The target is the SCP2 sterol-binding domain-containing protein, from Bacteria, and the binder is a 90-residue minibinder.

Target sequence: MSTPKDIFETRIANKTANADLQKKINAVFRFDLSGPQGGTWIVDFKPGTAGVRQAPEQAQCTVGLTDTDFLAMLDGQMDPTRAFMSGKIKVTGEMMLAMKLGQLFQ

Starting binder, the first incumbent: DPELSEEEAEEEGVFFVVAMVMDPGGHGPSALSPELIREIKSDIERVFRDVPEEAEREGMSKEELNRRLARELFRAFLRHRPRIEAELDR

Co-folded model of the target and the binder:
Amino acid sequence: MSTPKDIFETRIANKTANADLQKKINAVFRFDLSGPQGGTWIVDFKPGTAGVRQAPEQAQCTVGLTDTDFLAMLDGQMDPTRAFMSGKIKVTGEMMLAMKLGQLFQ
Amino acid sequence: DPELSEEEAEEEGVFFVVAMVMDPGGHGPSALSPELIREIKSDIERVFRDVPEEAEREGMSKEELNRRLARELFRAFLRHRPRIEAELDR
Repeated sequence: MSTPKDIFETRIANKTANADLQKKINAVFRFDLSGPQGGTWIVDFKPGTAGVRQAPEQAQCTVGLTDTDFLAMLDGQMDPTRAFMSGKIKVTGEMMLAMKLGQLFQ
Repeated sequence: DPELSEEEAEEEGVFFVVAMVMDPGGHGPSALSPELIREIKSDIERVFRDVPEEAEREGMSKEELNRRLARELFRAFLRHRPRIEAELDR
């Protein structure tokens, strides 16, 4: 599996370009990844500005986790419930938008 | 409830668990039993059905609706937390 940067710039960026997903989600997410390959990525599903940016912008929903946990979750090697219960993943922001996080990782 | 502030409910990050349960697309298998998942899902669905209807009747702002949803989802999570922890420890 690639780095978080690679995943945001390819797999997730492709999802933001999908017009149906933009309409369904129509929101901005922020990912704060800690660790050596970490950073702050904005995942923007709003029509007109959609895309992925590595920037410290405000967002409607923010997800925090380590770079390694992010990769493990994407590889299906981490049980998201266990990760959440042990405090590895923090999600804040608008509740109705948090429900759409699963579509980002399909 | 002096053990549950609205700020603490919003900061717990319970919404990720909610997202996993309500939209399981693409995520790996859960460690939780299907029976527990069904019960949690039922409670979450009830919250997302009932709270917005109540908010409409009471004229709640979007911000108040969001805080009410967060609080009710956190309470639903707390009702299931001991069983969740027990199944994860197996």

Both the structures and the outcomes below are computed, not measured: each mutation's effect on binding is predicted by scoring interfaces that a model generated.

## Trial 1: Gly26Arg, Phe48Trp, Leu69Arg

Q: What happens when three binder positions change together? Gly26 is in a loop with no steady contact to the target. Phe48, on helix 2, packs against target Met95, Met96 and Met99. Leu69, on helix 3, rests on target Met95 and Met96.

A: The trio is predicted to be harmful, and the incumbent stays. The model finds no dependable placement for the variant, so there are no new contacts to describe. One plausible reason is that Leu69Arg brings a positive charge to a greasy methionine patch, but the three mutations are not separated.

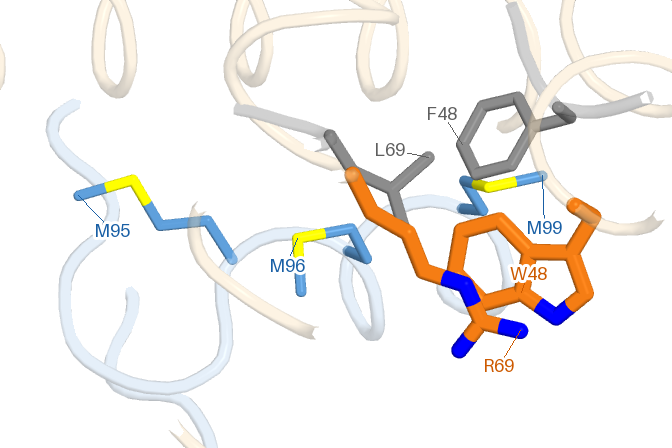
The old side chains (gray) and the new ones (orange) for Phe48Trp and Leu69Arg, with target Met95, Met96 and Met99 in blue. The close-ups each come from a single predicted structure, whose polar contacts are dashed; the text follows the consensus of the predictions, so the two can differ.

## Trial 2: Phe16Leu, Ala19Glu

Q: Both residues sit on helix 1 of the binder. Phe16 packs on target Phe84, while Ala19 has no lasting contact. How does the pair of mutations fare?

A: The pair is predicted to bind more weakly than the incumbent, which is kept. Again the model does not settle on a reliable arrangement. Phe16Leu stays hydrophobic while Ala19Glu adds a negative charge, so the glutamate may be the larger burden, though this trial cannot prove it.

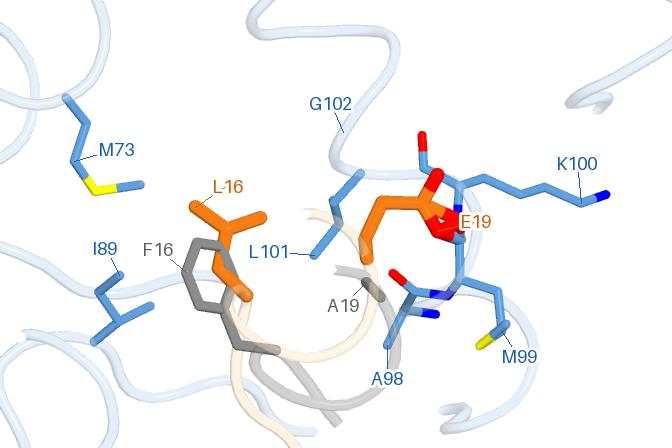
Phe16Leu and Ala19Glu, with target residues including Ile89, Ala98, Met99 and Leu101.

## Trial 3: Val17Leu

Q: Val17 is on binder helix 1 and makes no steady contact with the target. Does a slightly larger hydrophobic side chain matter here?

A: The mutation is expected to be harmless, leaving affinity about where it was, and the incumbent is retained. The variant's pose is too uncertain to list contacts. Valine and leucine are both greasy and similar in size, which fits a neutral result.

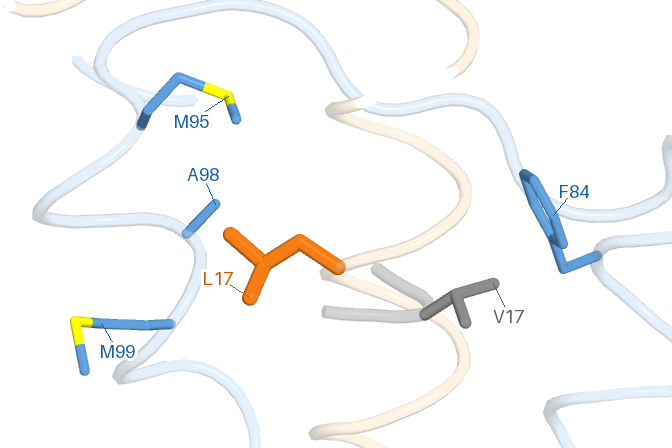
Val17Leu, shown with target Phe84, Met95, Ala98 and Met99.

## Trial 4: Val17Leu, Arg81Pro

Q: Now Val17Leu returns alongside a second mutation. Arg81, on binder helix 3, only grazes target Met85. What does the combination do?

A: It is predicted to destabilize the complex, so the incumbent does not change. No trustworthy set of new contacts emerges. Since Val17Leu alone is neutral in the same background, suspicion falls on Arg81Pro: proline fits poorly within a helix, and that probably matters more than the faint contact lost.

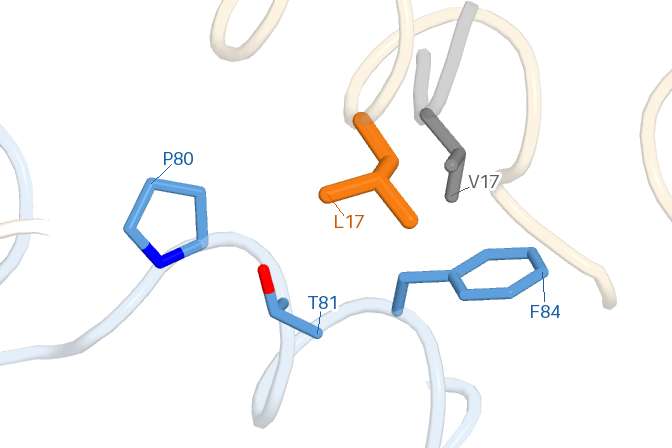
Val17Leu, with target Pro80, Thr81 and Phe84.

## Trial 5: Asn66Asp

Q: Asn66 sits on binder helix 3, where its side chain hydrogen-bonds to the backbone of target Met95 and also packs against that residue. Can aspartate, nearly the same size, replace it?

A: The swap is expected to reduce affinity, and asparagine stays. The model offers no firm pose for the aspartate version. The two side chains differ mainly in charge, so the added negative charge is the likeliest problem.

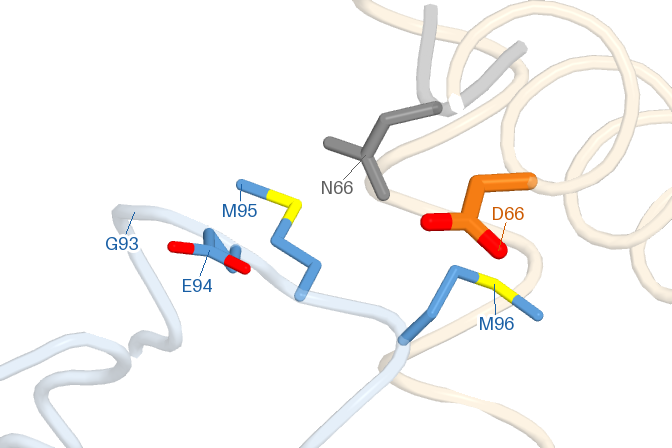
Asn66Asp, beside target Gly93, Glu94, Met95 and Met96.

## Trial 6: Val14Ala, Phe16Leu, Val17Phe

Q: Three helix 1 positions change at once. Val14 and Val17 have no steady target contact, and Phe16 packs on target Phe84. What is the joint effect?

A: Together they are predicted to bind more tightly, and all three carry forward in a new incumbent. Ala14 now packs on target Met95, and Leu16 on Phe84 and Met85, while Phe17 still lacks a steady partner. Nearby, binder Phe15 gains target Val91 and Val18 gains Ala98 and Met99, though binder Phe77 loses Phe84. The added hydrophobic contact along helix 1 probably helps, but credit belongs to the set.

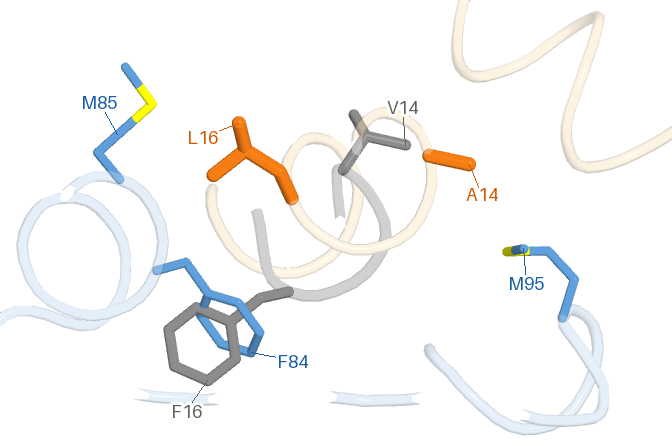
Val14Ala and Phe16Leu, with the old binder laid onto the new pose and target Phe84, Met85 and Met95 drawn.

## Trial 7: Val18Leu, Leu73Ile

Q: Val18, on helix 1, packs against target Ala98 and Met99. Leu73, on helix 3, packs on target Met95. Will other aliphatic side chains do as well?

A: No: the pair is predicted to be strongly harmful, and the incumbent holds. The model cannot place the variant dependably. All four side chains are hydrophobic, so polarity does not explain so large a drop; a difference in shape or fit is possible, but which mutation is responsible remains open.

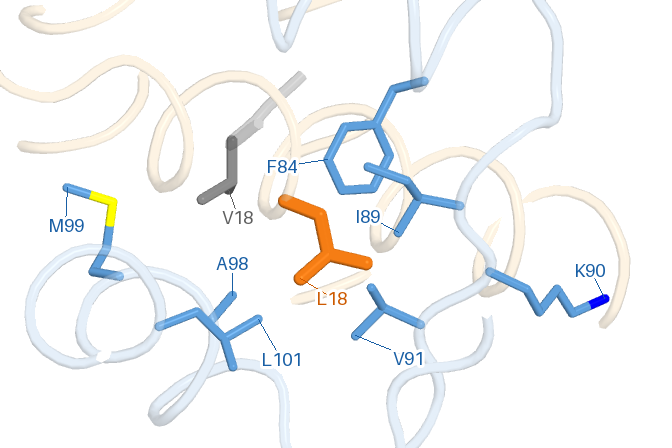
Val18Leu laid onto the earlier design's pose, with target residues including Phe84, Val91, Ala98 and Met99.

## Trial 8: Ile44Phe

Q: Ile44 lies on binder helix 2 and makes no steady contact with the target. Is there room for an aromatic ring?

A: Apparently not. This single mutation is predicted to destabilize the complex badly, and isoleucine remains. With no clear pose, there are no replacement contacts to inspect. Because the old residue has little direct role at the interface, the bulk of phenylalanine may be what is poorly tolerated.

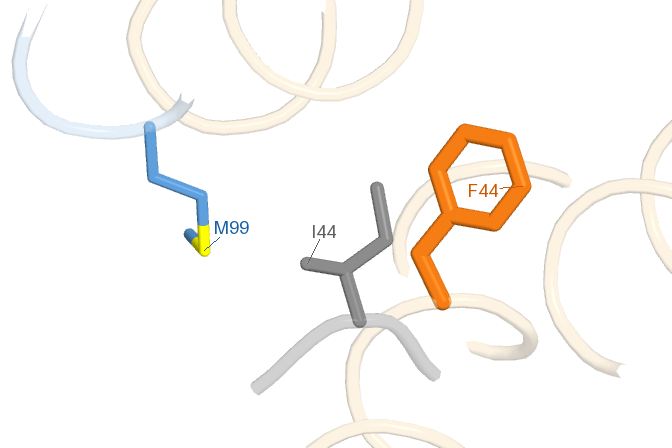
Ile44Phe, with target Met99.

## Trial 9: Phe15Arg

Q: Phe15 is a busy helix 1 residue in the incumbent, packing on target Val91, Thr92, Gly93, Met95 and Ala98. What if it becomes arginine?

A: Arginine here is predicted to bind more weakly, and phenylalanine is kept. The variant's arrangement is unresolved. The likely reason is simple: a charged side chain is a poor substitute for an aromatic one in a largely hydrophobic setting.

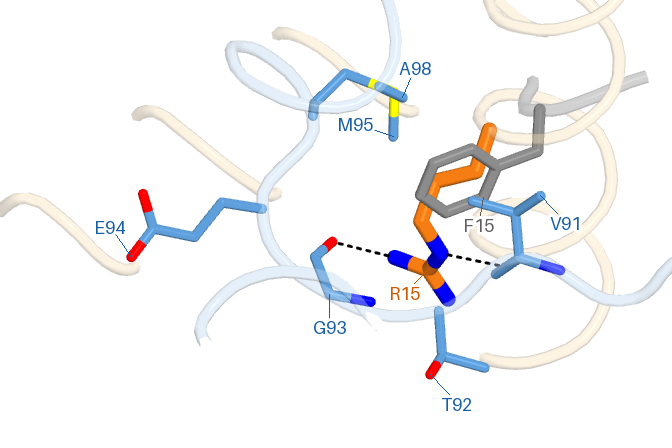
Phe15Arg, with target residues including Val91, Thr92, Met95 and Ala98.

## Trial 10: Asp23Pro, Pro29Gly

Q: These mutations fall in the binder's loop between helices 1 and 2. Asp23 lightly brushes target Gln106, and Pro29 has no steady contact. Can such peripheral positions matter?

A: The pair is predicted to be helpful, and both mutations join the incumbent. Pro23 still only brushes Gln106, and Gly29 comes just within reach of target Asp79. Elsewhere, binder Glu12 gains a side-chain hydrogen bond to the backbone of target Val91, and Phe15 gains Glu94 and Leu97. Against that, Ala19 loses Phe84, Met20 loses Thr81, and Asn66 loses a hydrogen bond to the backbone of Gly93. This mixed ledger does not explain the gain.

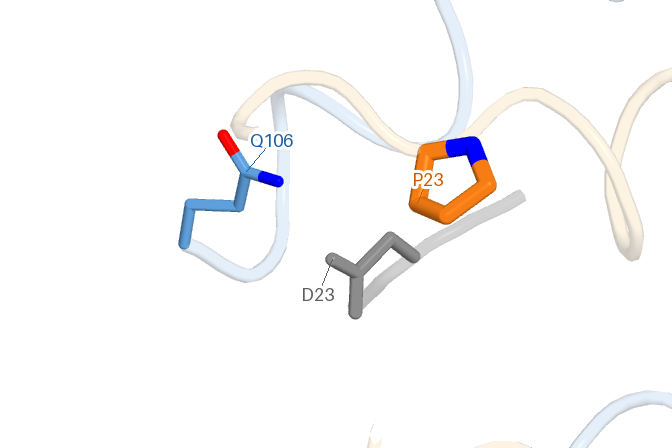
Asp23Pro, near target Gln106.

## Trial 11: Val21Met

Q: Val21, near the end of binder helix 1, has no steady target contact. Does a longer, flexible hydrophobic side chain find one?

A: Barely, and the mutation is expected to reduce affinity, so valine stays. Met21 only skims target Thr81, while neighboring Met20 loses its packing on target Ile89. The extra length seems to buy little and may disturb its neighbor.

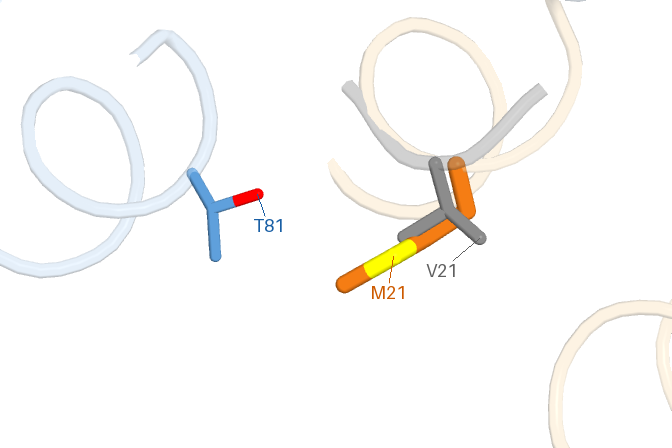
Val21Met, with target Thr81.

## Trial 12: Gly13Ala

Q: Gly13, on binder helix 1, just grazes target Phe84. What does adding a single methyl group do?

A: It is predicted to enhance affinity, and Ala13 enters the incumbent. The direct contact is unchanged, a light touch on Phe84, so the interface itself does not account for the gain. Alanine generally suits a helix better than glycine, and a steadier helix 1 is a reasonable inference.

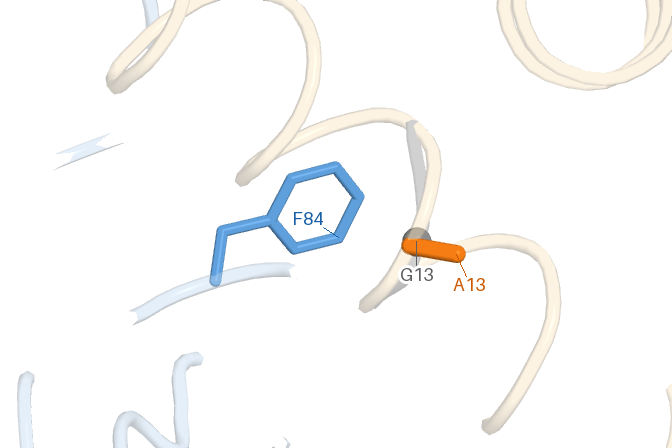
Gly13Ala, beside target Phe84.

## Trial 13: Val21Met, Leu69Met

Q: Val21Met returns, this time with a helix 3 partner. In the current incumbent Val21 packs on target Thr81, and Leu69 packs on target Met95 and Met96. How do two methionines perform?

A: The double mutant is predicted to be far weaker, and neither mutation is kept. Met21 is reduced to a light touch on Thr81, while Met69 keeps both of its methionine partners. The weakened contact at position 21 agrees with the earlier single mutation, but it seems too small to explain the whole drop, and Leu69Met is not tested alone.

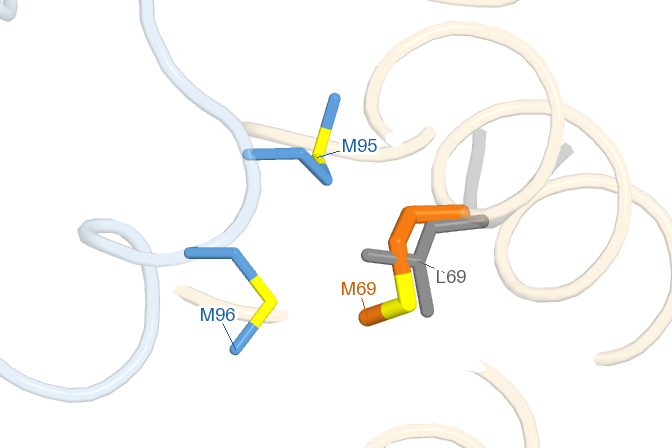
Leu69Met, with target Met95 and Met96.

## Trial 14: Glu12Ala

Q: Glu12, on binder helix 1, packs on target Lys90 and Val91, and its side chain hydrogen-bonds to the Val91 backbone. What happens when all of that is cut back to alanine?

A: Surprisingly, the mutation is predicted to stabilize the complex, and Ala12 is carried forward. Ala12 has no steady contact, and the whole pose shifts. Binder Glu10 gains target Thr92, and Ala13 gains Val91 and Met95; Ala14 loses Met95, and Phe15 loses Cys61 and Val91. The contacts do not clearly explain the benefit, though a small, uncharged residue may allow the new arrangement.

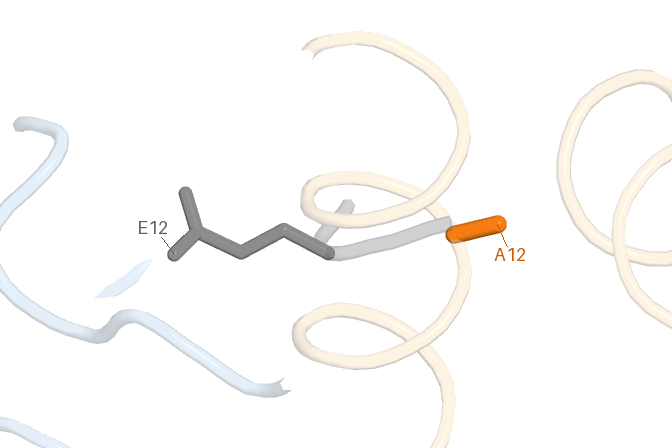
Glu12Ala, with the old binder laid onto the new pose and no target residue close enough to draw.

## Trial 15: Glu10Met, Ala13Gly, Val21Phe

Q: Three helix 1 residues change. Glu10 packs on target Thr92, Ala13 on Val91 and Met95, and Val21 on Pro80. Do larger side chains at the two ends make up for a smaller one between them?

A: The set is predicted to be harmful, and the incumbent stands. Met10 reaches target Lys90 as well as Thr92, and Phe21 touches Leu74, Pro80 and Phe105. Gly13, however, now hardly meets Val91 and Met95, Ala14 loses Val91, and Phe17 loses Phe105. Losing the alanine methyl may weaken the middle of the helix, but the blame cannot be divided.

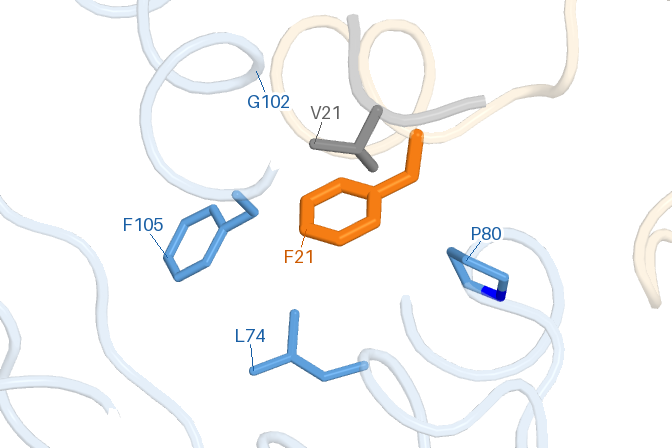
Val21Phe, with target Leu74, Pro80, Gly102 and Phe105.

## Trial 16: Phe48Asn, Leu73Phe

Q: Phe48, on helix 2, packs on target Met95, Met96 and Met99; Leu73, on helix 3, packs on Met95. What if the aromatic ring leaves one position and appears at the other?

A: The exchange is predicted to be harmless overall, and the incumbent is unchanged. Asn48 keeps Met96 and Met99 but gives up Met95, which Phe73 still covers. Binder Phe17 gains target Gly102 and loses Phe105, Met20 gains Gly102 and Gln103, Ala14 loses Ile89, and Leu16 loses Ala98. The ring at 73 may offset the smaller, polar residue at 48, but only the pair is tested.

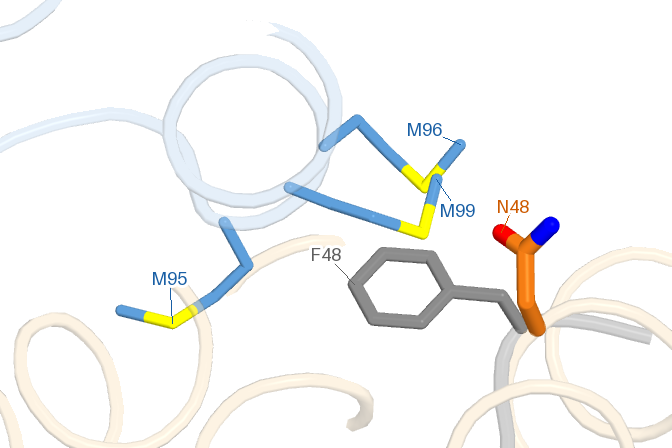
Phe48Asn, with target Met95, Met96 and Met99.

## Trial 17: Leu16Val, Met22Leu

Q: Leu16, on helix 1, packs on target Met95, Ala98 and Met99. Met22, in the loop just after it, only skims target Thr81. What do these two hydrophobic swaps do?

A: They are predicted to bind more tightly, and both enter the incumbent. Val16 keeps Ala98 and Met99 but drops Met95, while Leu22 now packs on target Pro80. Phe17 again trades Phe105 for Gly102, Met20 gains Gly102 and Gln103, Ala14 loses Ile89, and Val18 loses Thr81. Most of these neighboring shifts also appear in the neutral trial before, so Leu22's new hydrophobic contact is a likelier contributor, though not an isolated one.

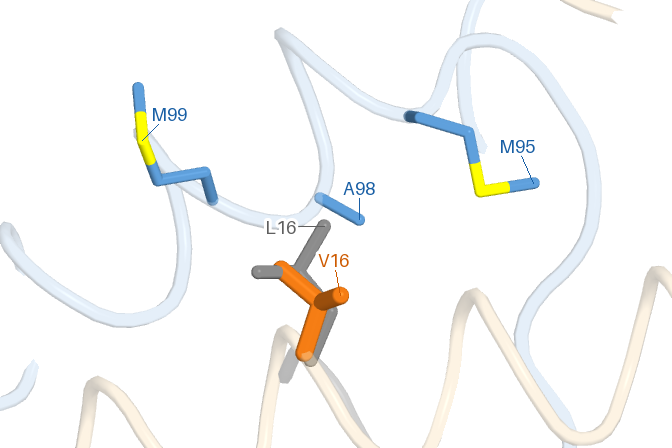
Leu16Val, with target Met95, Ala98 and Met99.

## Trial 18: Leu69Pro

Q: Leu69, on helix 3, packs on target Met95. Can proline hold the same spot?

A: It holds the contact, yet the mutation is predicted to bind more weakly, and leucine stays. Pro69 still packs on Met95, Ala12 gains that same residue, Ser30 gains a hydrogen bond to target Asp79, and Ile44 gains Met99. Asn66 loses its hydrogen bond to the Met95 backbone. Proline's poor fit within a helix is the likely cause.

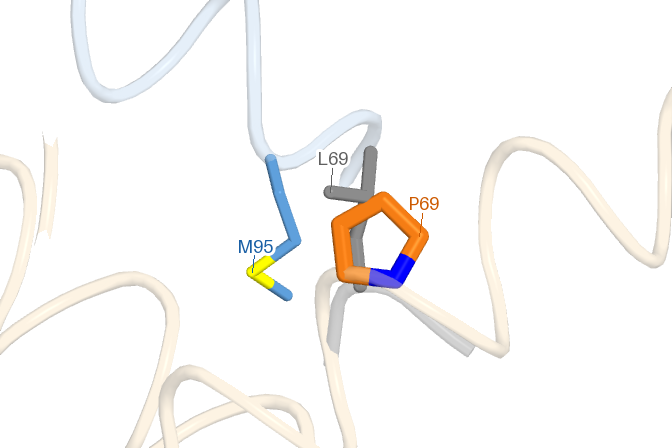
Leu69Pro, with target Met95.

The incumbent after this last trial is the one from trial 17, and it is the best design overall. It is predicted to bind far more tightly than the start, and it carries Glu12Ala, Gly13Ala, Val14Ala, Phe16Val, Val17Phe, Met22Leu, Asp23Pro and Pro29Gly.

Final binder: DPELSEEEAEEAAAFVFVAMVLPPGGHGGSALSPELIREIKSDIERVFRDVPEEAEREGMSKEELNRRLARELFRAFLRHRPRIEAELDR

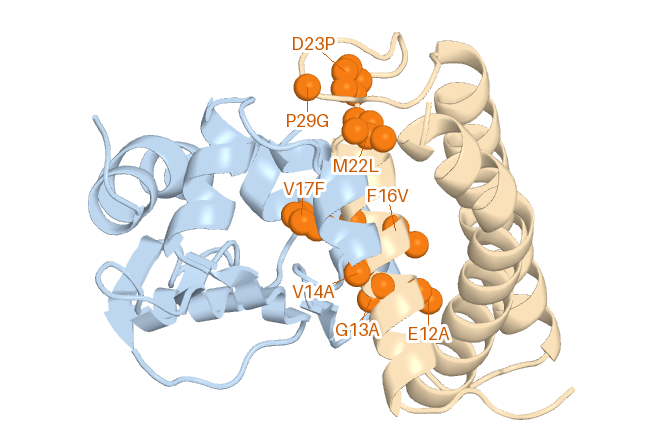
The whole final complex, with the target in pale blue, the binder in pale orange and the side chains that differ from the start as orange spheres.

## What this target wants from a binder

The predictions favor a mostly hydrophobic binder surface against target Phe84, Val91, Met95, Ala98, Met99 and Gly102. Helix 1 supplies much of it. Small alanines suit positions 13 and 14, with Val16, Phe17, Val18 and Met20 packing alongside. Phe15 should stay aromatic rather than become arginine. Position 16 accepts leucine or valine in favorable combinations, and position 21 does best as valine among the residues tried. At position 12, alanine is favored over glutamate, even though the glutamate makes more contacts.

On helix 3, Leu69 is the safest choice against Met95: proline fails alone, while arginine and methionine fail only in combinations. Asn66 should keep its uncharged side chain, which hydrogen-bonds to the target backbone. Positions 48 and 73 are less settled, because they change only alongside other mutations.

Things to avoid are new charges facing the methionine patch, proline within helix 3, and extra bulk at position 44. The loop after helix 1 also deserves attention: Leu22, Pro23 and Gly29 all arrive in helpful pairs, though their separate contributions are unknown. Finally, contact counting is an unreliable guide here, since some favored mutations add little contact of their own and some disfavored ones keep or extend theirs.